Substitutions in a minibinder against an AbiEi antitoxin domain protein

The target was an AbiEi antitoxin C-terminal domain-containing protein from the DPANN group of archaea. Its binding site was a mostly helical surface mixing charged, aromatic and aliphatic side chains.

The target sequence, possibly one domain of the protein: MNKSGIDALKRYPVFGIKDIANVLKKSREYASLVAYRLKKRGELQEIEKGKYTFESDPFVVASWIVWPSYISSWAALNYYKMTEQLPFTIHIISTRKRKKKTVYFGNAAIEFIKIRQSAFLGYRRVGYQGRGIFVAEKEKAVVDALMAKKMSLPEAAEIIKENRRKVSIRRLYCYAKNARGLLKKLRRELEG

The starting binder, 93 residues long: DDEDDEDDEDDEGDNSLRSILRKIARILNYFRAVYEEFLDPEDALTIEEAEGQIEKKLRGYNRNRPVQRALRQLFQRLSRILLAQLRIIRAQQ

Here is the predicted structure of the unmutated complex.
Amino acid sequence: MNKSGIDALKRYPVFGIKDIANVLKKSREYASLVAYRLKKRGELQEIEKGKYTFESDPFVVASWIVWPSYISSWAALNYYKMTEQLPFTIHIISTRKRKKKTVYFGNAAIEFIKIRQSAFLGYRRVGYQGRGIFVAEKEKAVVDALMAKKMSLPEAAEIIKENRRKVSIRRLYCYAKNARGLLKKLRRELEG
Amino acid sequence: DDEDDEDDEDDEGDNSLRSILRKIARILNYFRAVYEEFLDPEDALTIEEAEGQIEKKLRGYNRNRPVQRALRQLFQRLSRILLAQLRIIRAQQ
Repeated sequence: MNKSGIDALKRYPVFGIKDIANVLKKSREYASLVAYRLKKRGELQEIEKGKYTFESDPFVVASWIVWPSYISSWAALNYYKMTEQLPFTIHIISTRKRKKKTVYFGNAAIEFIKIRQSAFLGYRRVGYQGRGIFVAEKEKAVVDALMAKKMSLPEAAEIIKENRRKVSIRRLYCYAKNARGLLKKLRRELEG
Repeated sequence: DDEDDEDDEDDEGDNSLRSILRKIARILNYFRAVYEEFLDPEDALTIEEAEGQIEKKLRGYNRNRPVQRALRQLFQRLSRILLAQLRIIRAQQ
């Protein structure tokens, strides 16, 4: 097992058998044996079948499990410190279909929510513990949570009002406009 | 395309000669890889590790399917030959 080749994998938050084979310049069968051995030694963790990491923090890996994807909803709002609620679940927005919608890693549930390509916007790459991760903008996190039915309209209004300095109402309404019927309801809740 | 268990299910359904020969080739490639890892100059696979990896792979065969049962028997026989050879190599060190 080539230690310098394995160290090259540490730059990736999540990688697969093909990546191991590529860095070692070996067959997939060889790479699979390496992955099994590193996992048994406790040096590597398997997030789900065929997806590995050297990381232990679910926030570091969550937006790298499926490409393309980003962290949204309550988890994103917690990242921005707009809620005191500690998310039990990290919600990941993606355009990809999945049979298993929840993956358990570290102390978290990572839940995948599929949306249409036309709504796959309003996120950015940010720094987190020396890594790049993908996180929704503050306004999009609220819209995503509402559309996924992870947040009620009264809850959204409370978060926005309590964090008014951090939130662009214009951007919020822009994102809400793309979601069928949401803009009117959200305006009523915020203005009422 | 959710990818969770696709590899296992592909092995269950196809009995064509071409498919069976592919599966046999994969078995041979697997044992070649075990041998290569055993001889790795930087971090050689131990006999105990080889046994564990082989046993896990063997459990992946579905004994309720005739072709899978036959492939399991082939795998098992080849694994015994390989492990015997690895033990001889190790004993000479």

None of these binders was made or tested, so all structures and binding effects are computed predictions. Each mutant was built on the working design, meaning the best binder up to that point. Substitutions always refer to the binder, and target residues are marked as such.

The first mutant was D40→M. This loop aspartate lay against target M1, hydrogen-bonding to its backbone and to target Y30. The mutant's predicted affinity was lower than that of the starting design. It could not be placed reliably on the target, perhaps because methionine is a poor substitute for a hydrogen-bonding carboxylate.

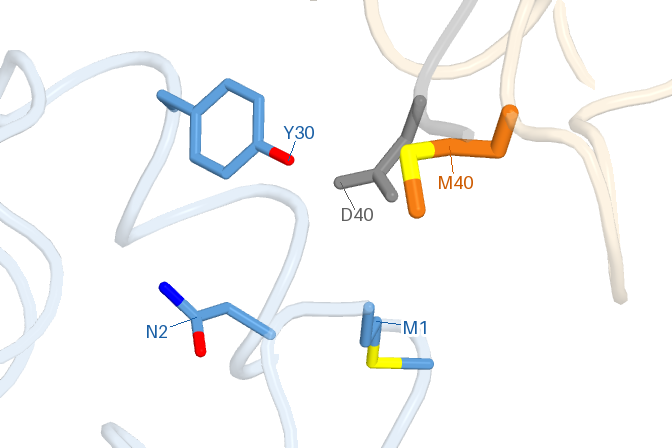
D40→M beside target M1, N2 and Y30, with the old side chain in gray, the new one in orange and target residues in blue. Only one of the repeated predictions is pictured each time, with dashes for its possible hydrogen bonds; only those that persist from model to model count as bonds in the text.

E49→D shortened a helix 3 glutamate that formed salt bridges with target R37 and R41. Relative to the working design, this made a poorer predicted binder. No dependable bound arrangement emerged. Since the charge was conserved, the glutamate's extra reach probably mattered.

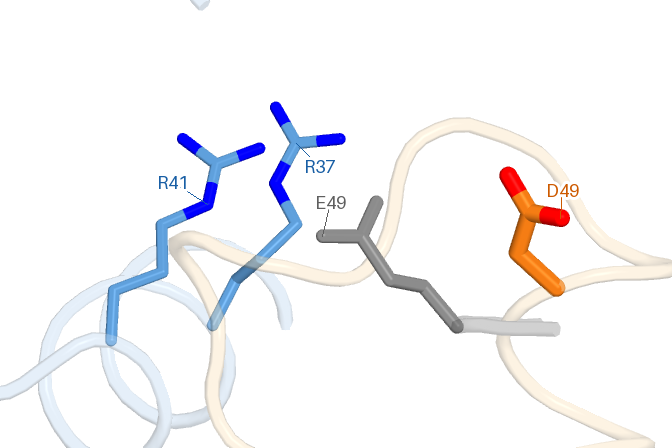
E49→D laid onto the earlier design's pose, with target R37 and R41.

Q53→F replaced a helix 3 glutamine resting on target L33 and Y36. Once it was introduced, the modelled interaction strengthened greatly, and this mutant became the working design. The phenylalanine covered target S32, L33 and Y36, and its backbone hydrogen-bonded to that tyrosine. The binder also shifted, giving up some helix 2 packing while forming salt bridges from R26 to target E29 and from E36 to target K26. A nonpolar ring likely suited the leucine and tyrosine surface better than an amide did.

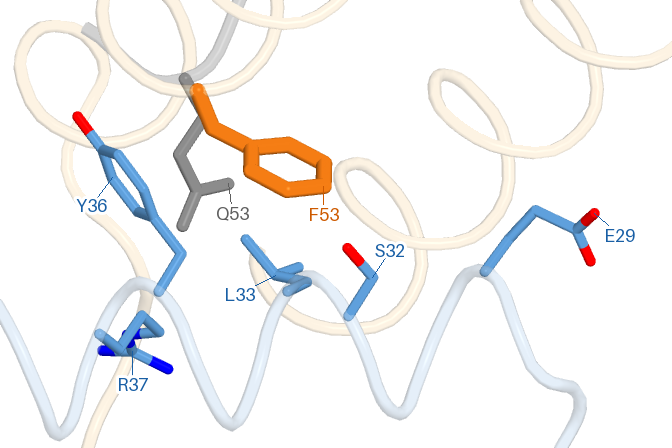
Q53→F among target E29, S32, L33, Y36 and R37.

In N29→K + Y30→H + D40→I, the binder's original N29 and Y30 leaned on target E29, while D40 bonded to the backbone of target M1. Computed affinity turned out far lower. The binder's position became uncertain, and although losing D40 had been unfavorable before, no single substitution could be blamed.

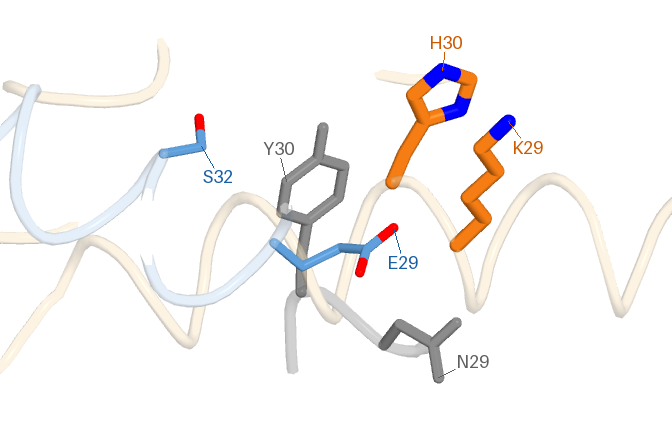
N29→K + Y30→H overlaid on the earlier pose, near target E29 and S32.

Next came Y30→F + E37→S + F53→Q. Binder Y30 touched target E29, and F53 covered the patch around target L33. Binder E37 hydrogen-bonded to target M1 and Y30 and paired with target R37. The predicted consequence was weakened binding. F30 and S37 only grazed the target, and Q53 kept target L33 and Y36 but not S32. Reversing the earlier phenylalanine substitution probably contributed.

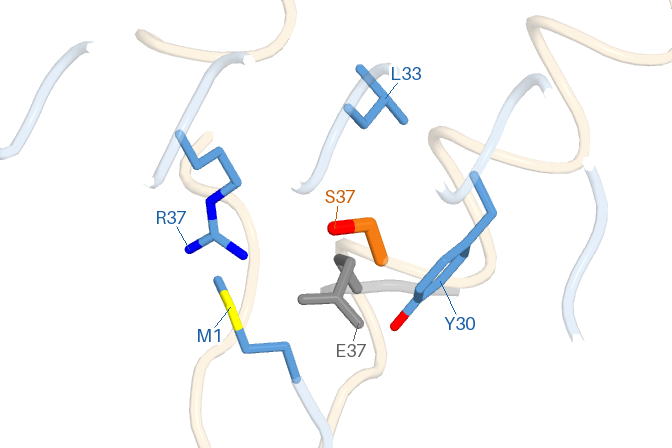
E37→S with target M1, Y30, L33 and R37.

R26→M + E36→I + D43→P replaced residues that formed salt bridges: R26 with target E29, E36 with target K26, and D43 with target R37 and R41. Modelled affinity fell far below that of the working design. M26 and P43 made no lasting contact, I36 merely brushed target K26, and binder E37 and E49 lost their bridges to target R37. This widespread loss of charge pairing was the likely cause.

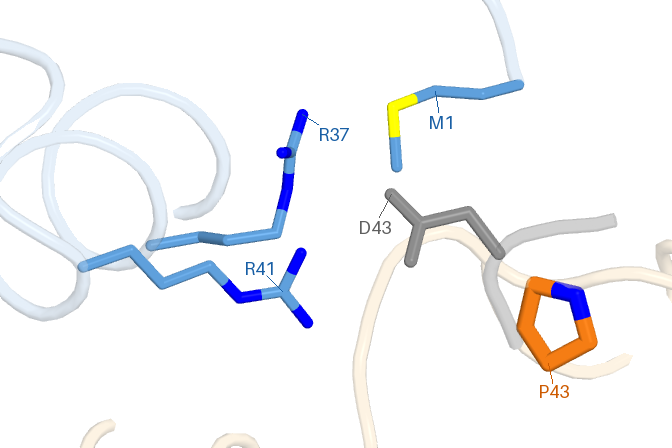
D43→P with target M1, R37 and R41.

G52→V added a side chain where helix 3 just skimmed target Y36. It made a much poorer predicted binder, with no well-defined placement. A branched side chain may not have fitted where the helix passed the target.

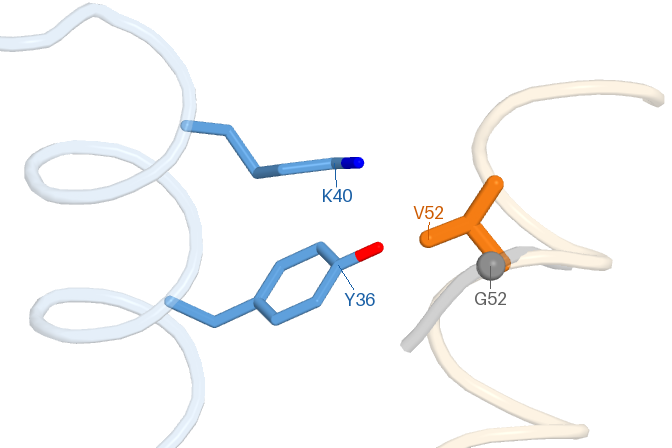
G52→V superimposed on the earlier pose, beside target Y36 and K40.

E37→G removed the helix 2 side chain that reached target M1, Y30, L33 and R37. With glycine in place, the computed interaction weakened sharply. The complex could not be modelled with confidence. Glycine offers neither charge nor side-chain hydrogen bonds, and it may also have loosened the helix.

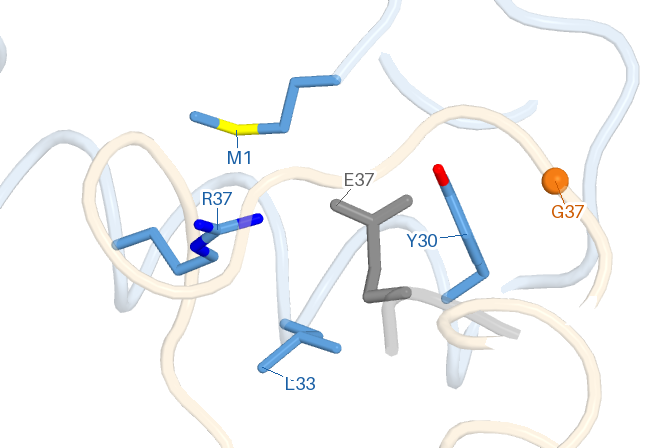
E37→G laid onto the earlier pose, with target M1, Y30, L33 and R37.

E3→W altered a loop residue near the binder's N-terminus that lightly touched target R28 and K49. Predicted affinity turned out about the same, and the substitution was not kept. The tryptophan lay against target K18, A21 and R28, but this added packing brought no evident benefit.

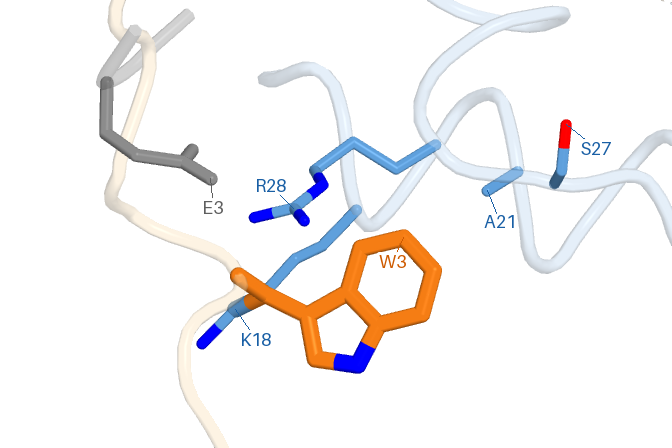
E3→W with target K18, A21, S27 and R28, the old binder laid onto the new pose.

Y30→F + E37→N + F53→Q revisited the binder residues facing target E29, R37 and Y36, respectively. The expected consequence was greatly weakened binding. The binder shifted, N37 retained only packing against target Y30, and the salt bridges to target E29 and K26 disappeared. This mutant differed from the earlier serine version only at position 37, suggesting that asparagine was the less suitable replacement in this background.

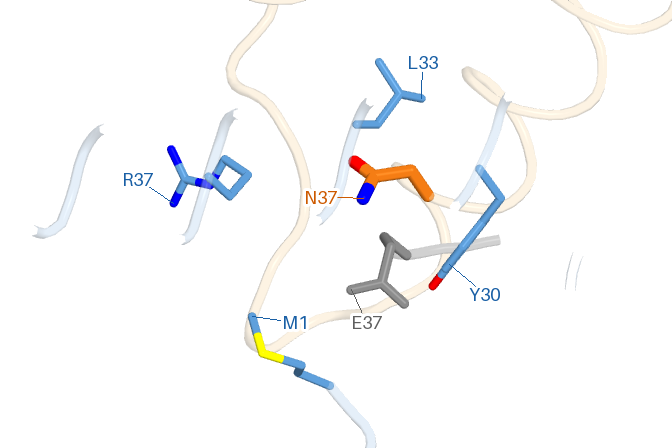
E37→N with target M1, Y30, L33 and R37.

F53→Y added a hydroxyl to the ring lying on target S32, L33 and Y36. Compared with the working design, its affinity was predicted to be lower. The tyrosine kept that packing and hydrogen-bonded to target S32 and the backbone of target L33, but the backbone bond to target Y36 was gone. Possibly the new bonds did not repay the cost of taking the hydroxyl out of water.

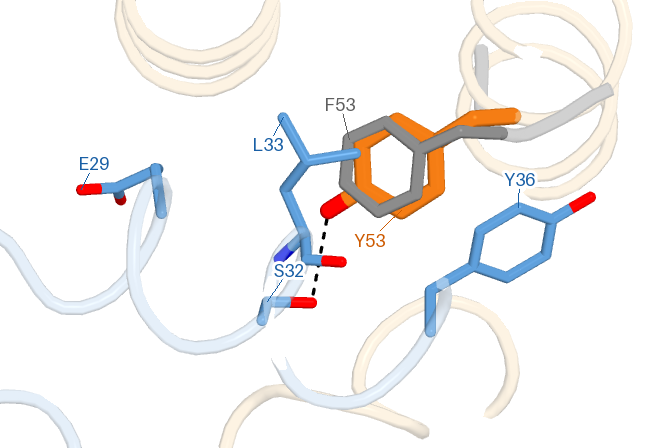
F53→Y among target E29, S32, L33 and Y36.

R26→N + F53→M + K57→G changed the arginine paired with target E29, the ring on target L33 and Y36, and a lysine hydrogen-bonded to target S32. Together they made a far poorer binder in the prediction. No reliable placement was found, plausibly because both helices lost contacts at once.

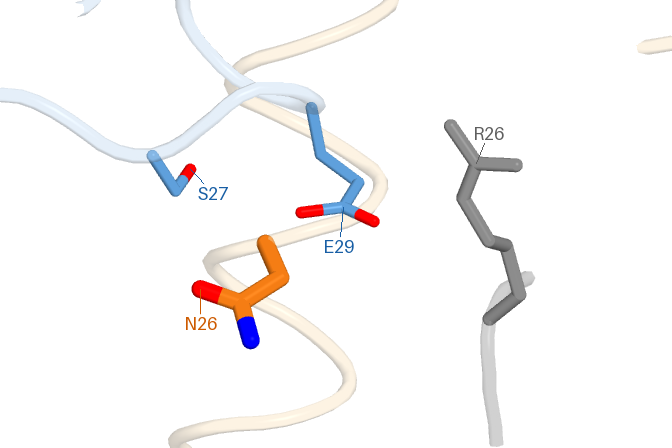
R26→N overlaid on the earlier pose, near target S27 and E29.

In R26→Y + D43→Q + L45→D, the original R26 bridged to target E29, D43 bridged to target R37 and R41, and L45 nestled against target L33 and R37. Once these substitutions were introduced, the modelled interaction weakened greatly. The bound geometry was unresolved, but removing salt bridges while putting a charge at a nonpolar contact could explain the loss.

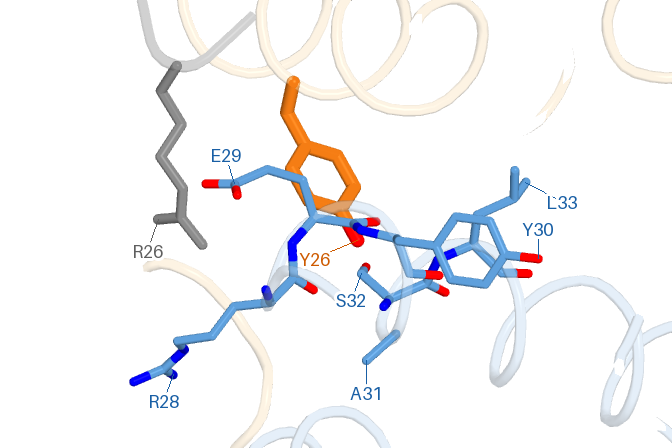
R26→Y superimposed on the earlier pose, with target residues R28 through L33.

I27→M + A44→P + N64→R involved little existing contact: I27 and N64 had no steady partner, and the loop residue A44 scarcely reached target R37. Computed affinity turned out higher, and all three substitutions entered the working design. The backbone of P44 hydrogen-bonded to target R37, binder E6 gained a salt bridge with target R28, and binder V34 eased away from target L33. Proline may have steadied the loop, although its contribution was not isolated.

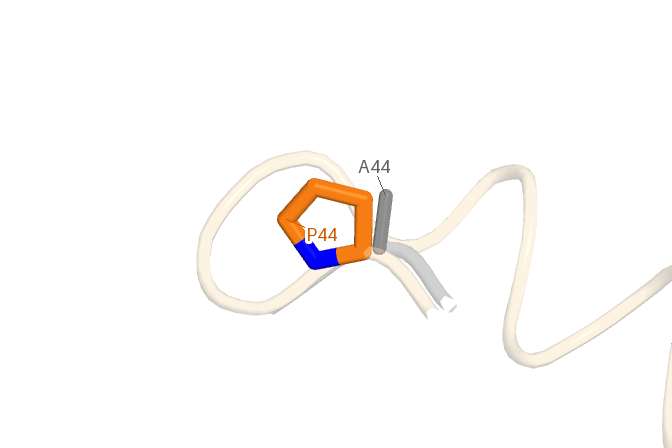
A44→P, with no target residue close enough to be drawn.

In G13→D + A33→S + V34→I, G13 had no persistent contact, A33 sat against target Y30, and V34 grazed target L33. The predicted consequence was roughly preserved binding, so the working design stayed as it was. S33 added a hydrogen bond to the backbone of target Y30, D13 and I34 gained nothing, and the bridge from binder E6 to target R28 was lost. Gain and loss may have cancelled.

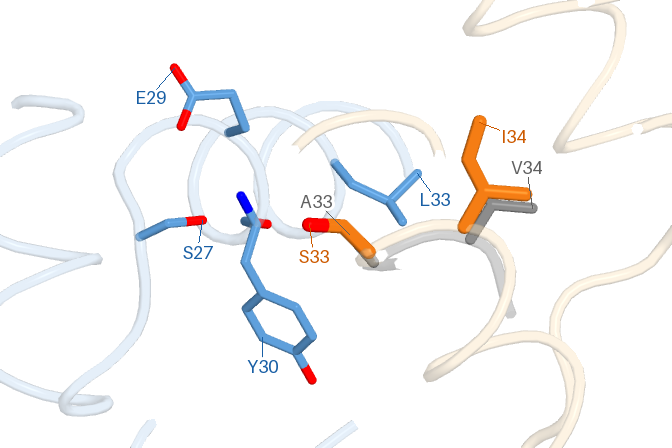
A33→S + V34→I with target S27, E29, Y30 and L33.

The best design overall carried I27→M + A44→P + Q53→F + N64→R. It had a confidently modelled interface and was predicted to bind far better than the start.

Its sequence: DDEDDEDDEDDEGDNSLRSILRKIARMLNYFRAVYEEFLDPEDPLTIEEAEGFIEKKLRGYNRRRPVQRALRQLFQRLSRILLAQLRIIRAQQ

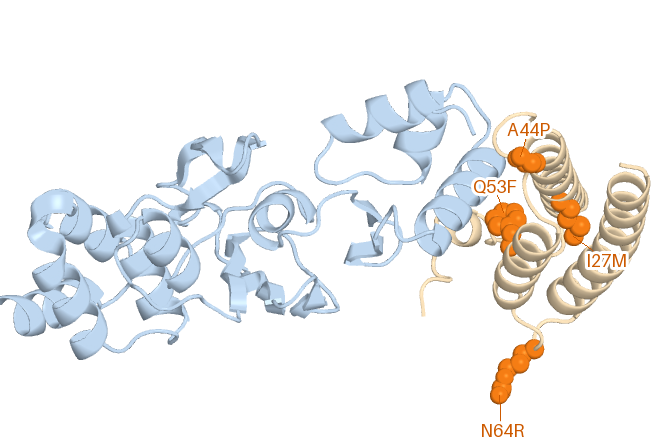
The whole final complex, with the target in pale blue, the binder in pale orange and side chains that differ from the start as orange spheres.

Against this target, the predictions favored a nonpolar ring supported by acidic residues. At binder position 53, phenylalanine suited target S32, L33 and Y36 better than glutamine or tyrosine. Glutamates were preferred at binder positions 37 and 49, facing the target's R37 and R41 patch, and aspartate at position 40, beside target M1. Binder R26, E36, D43, L45 and K57 also appeared worth keeping, as did the M27, P44 and R64 set, though that evidence came only from combined substitutions. The predictions argued against shortening or neutralizing the central acidic side chains, adding a hydroxyl to the ring at position 53, or putting a branched side chain in place of G52.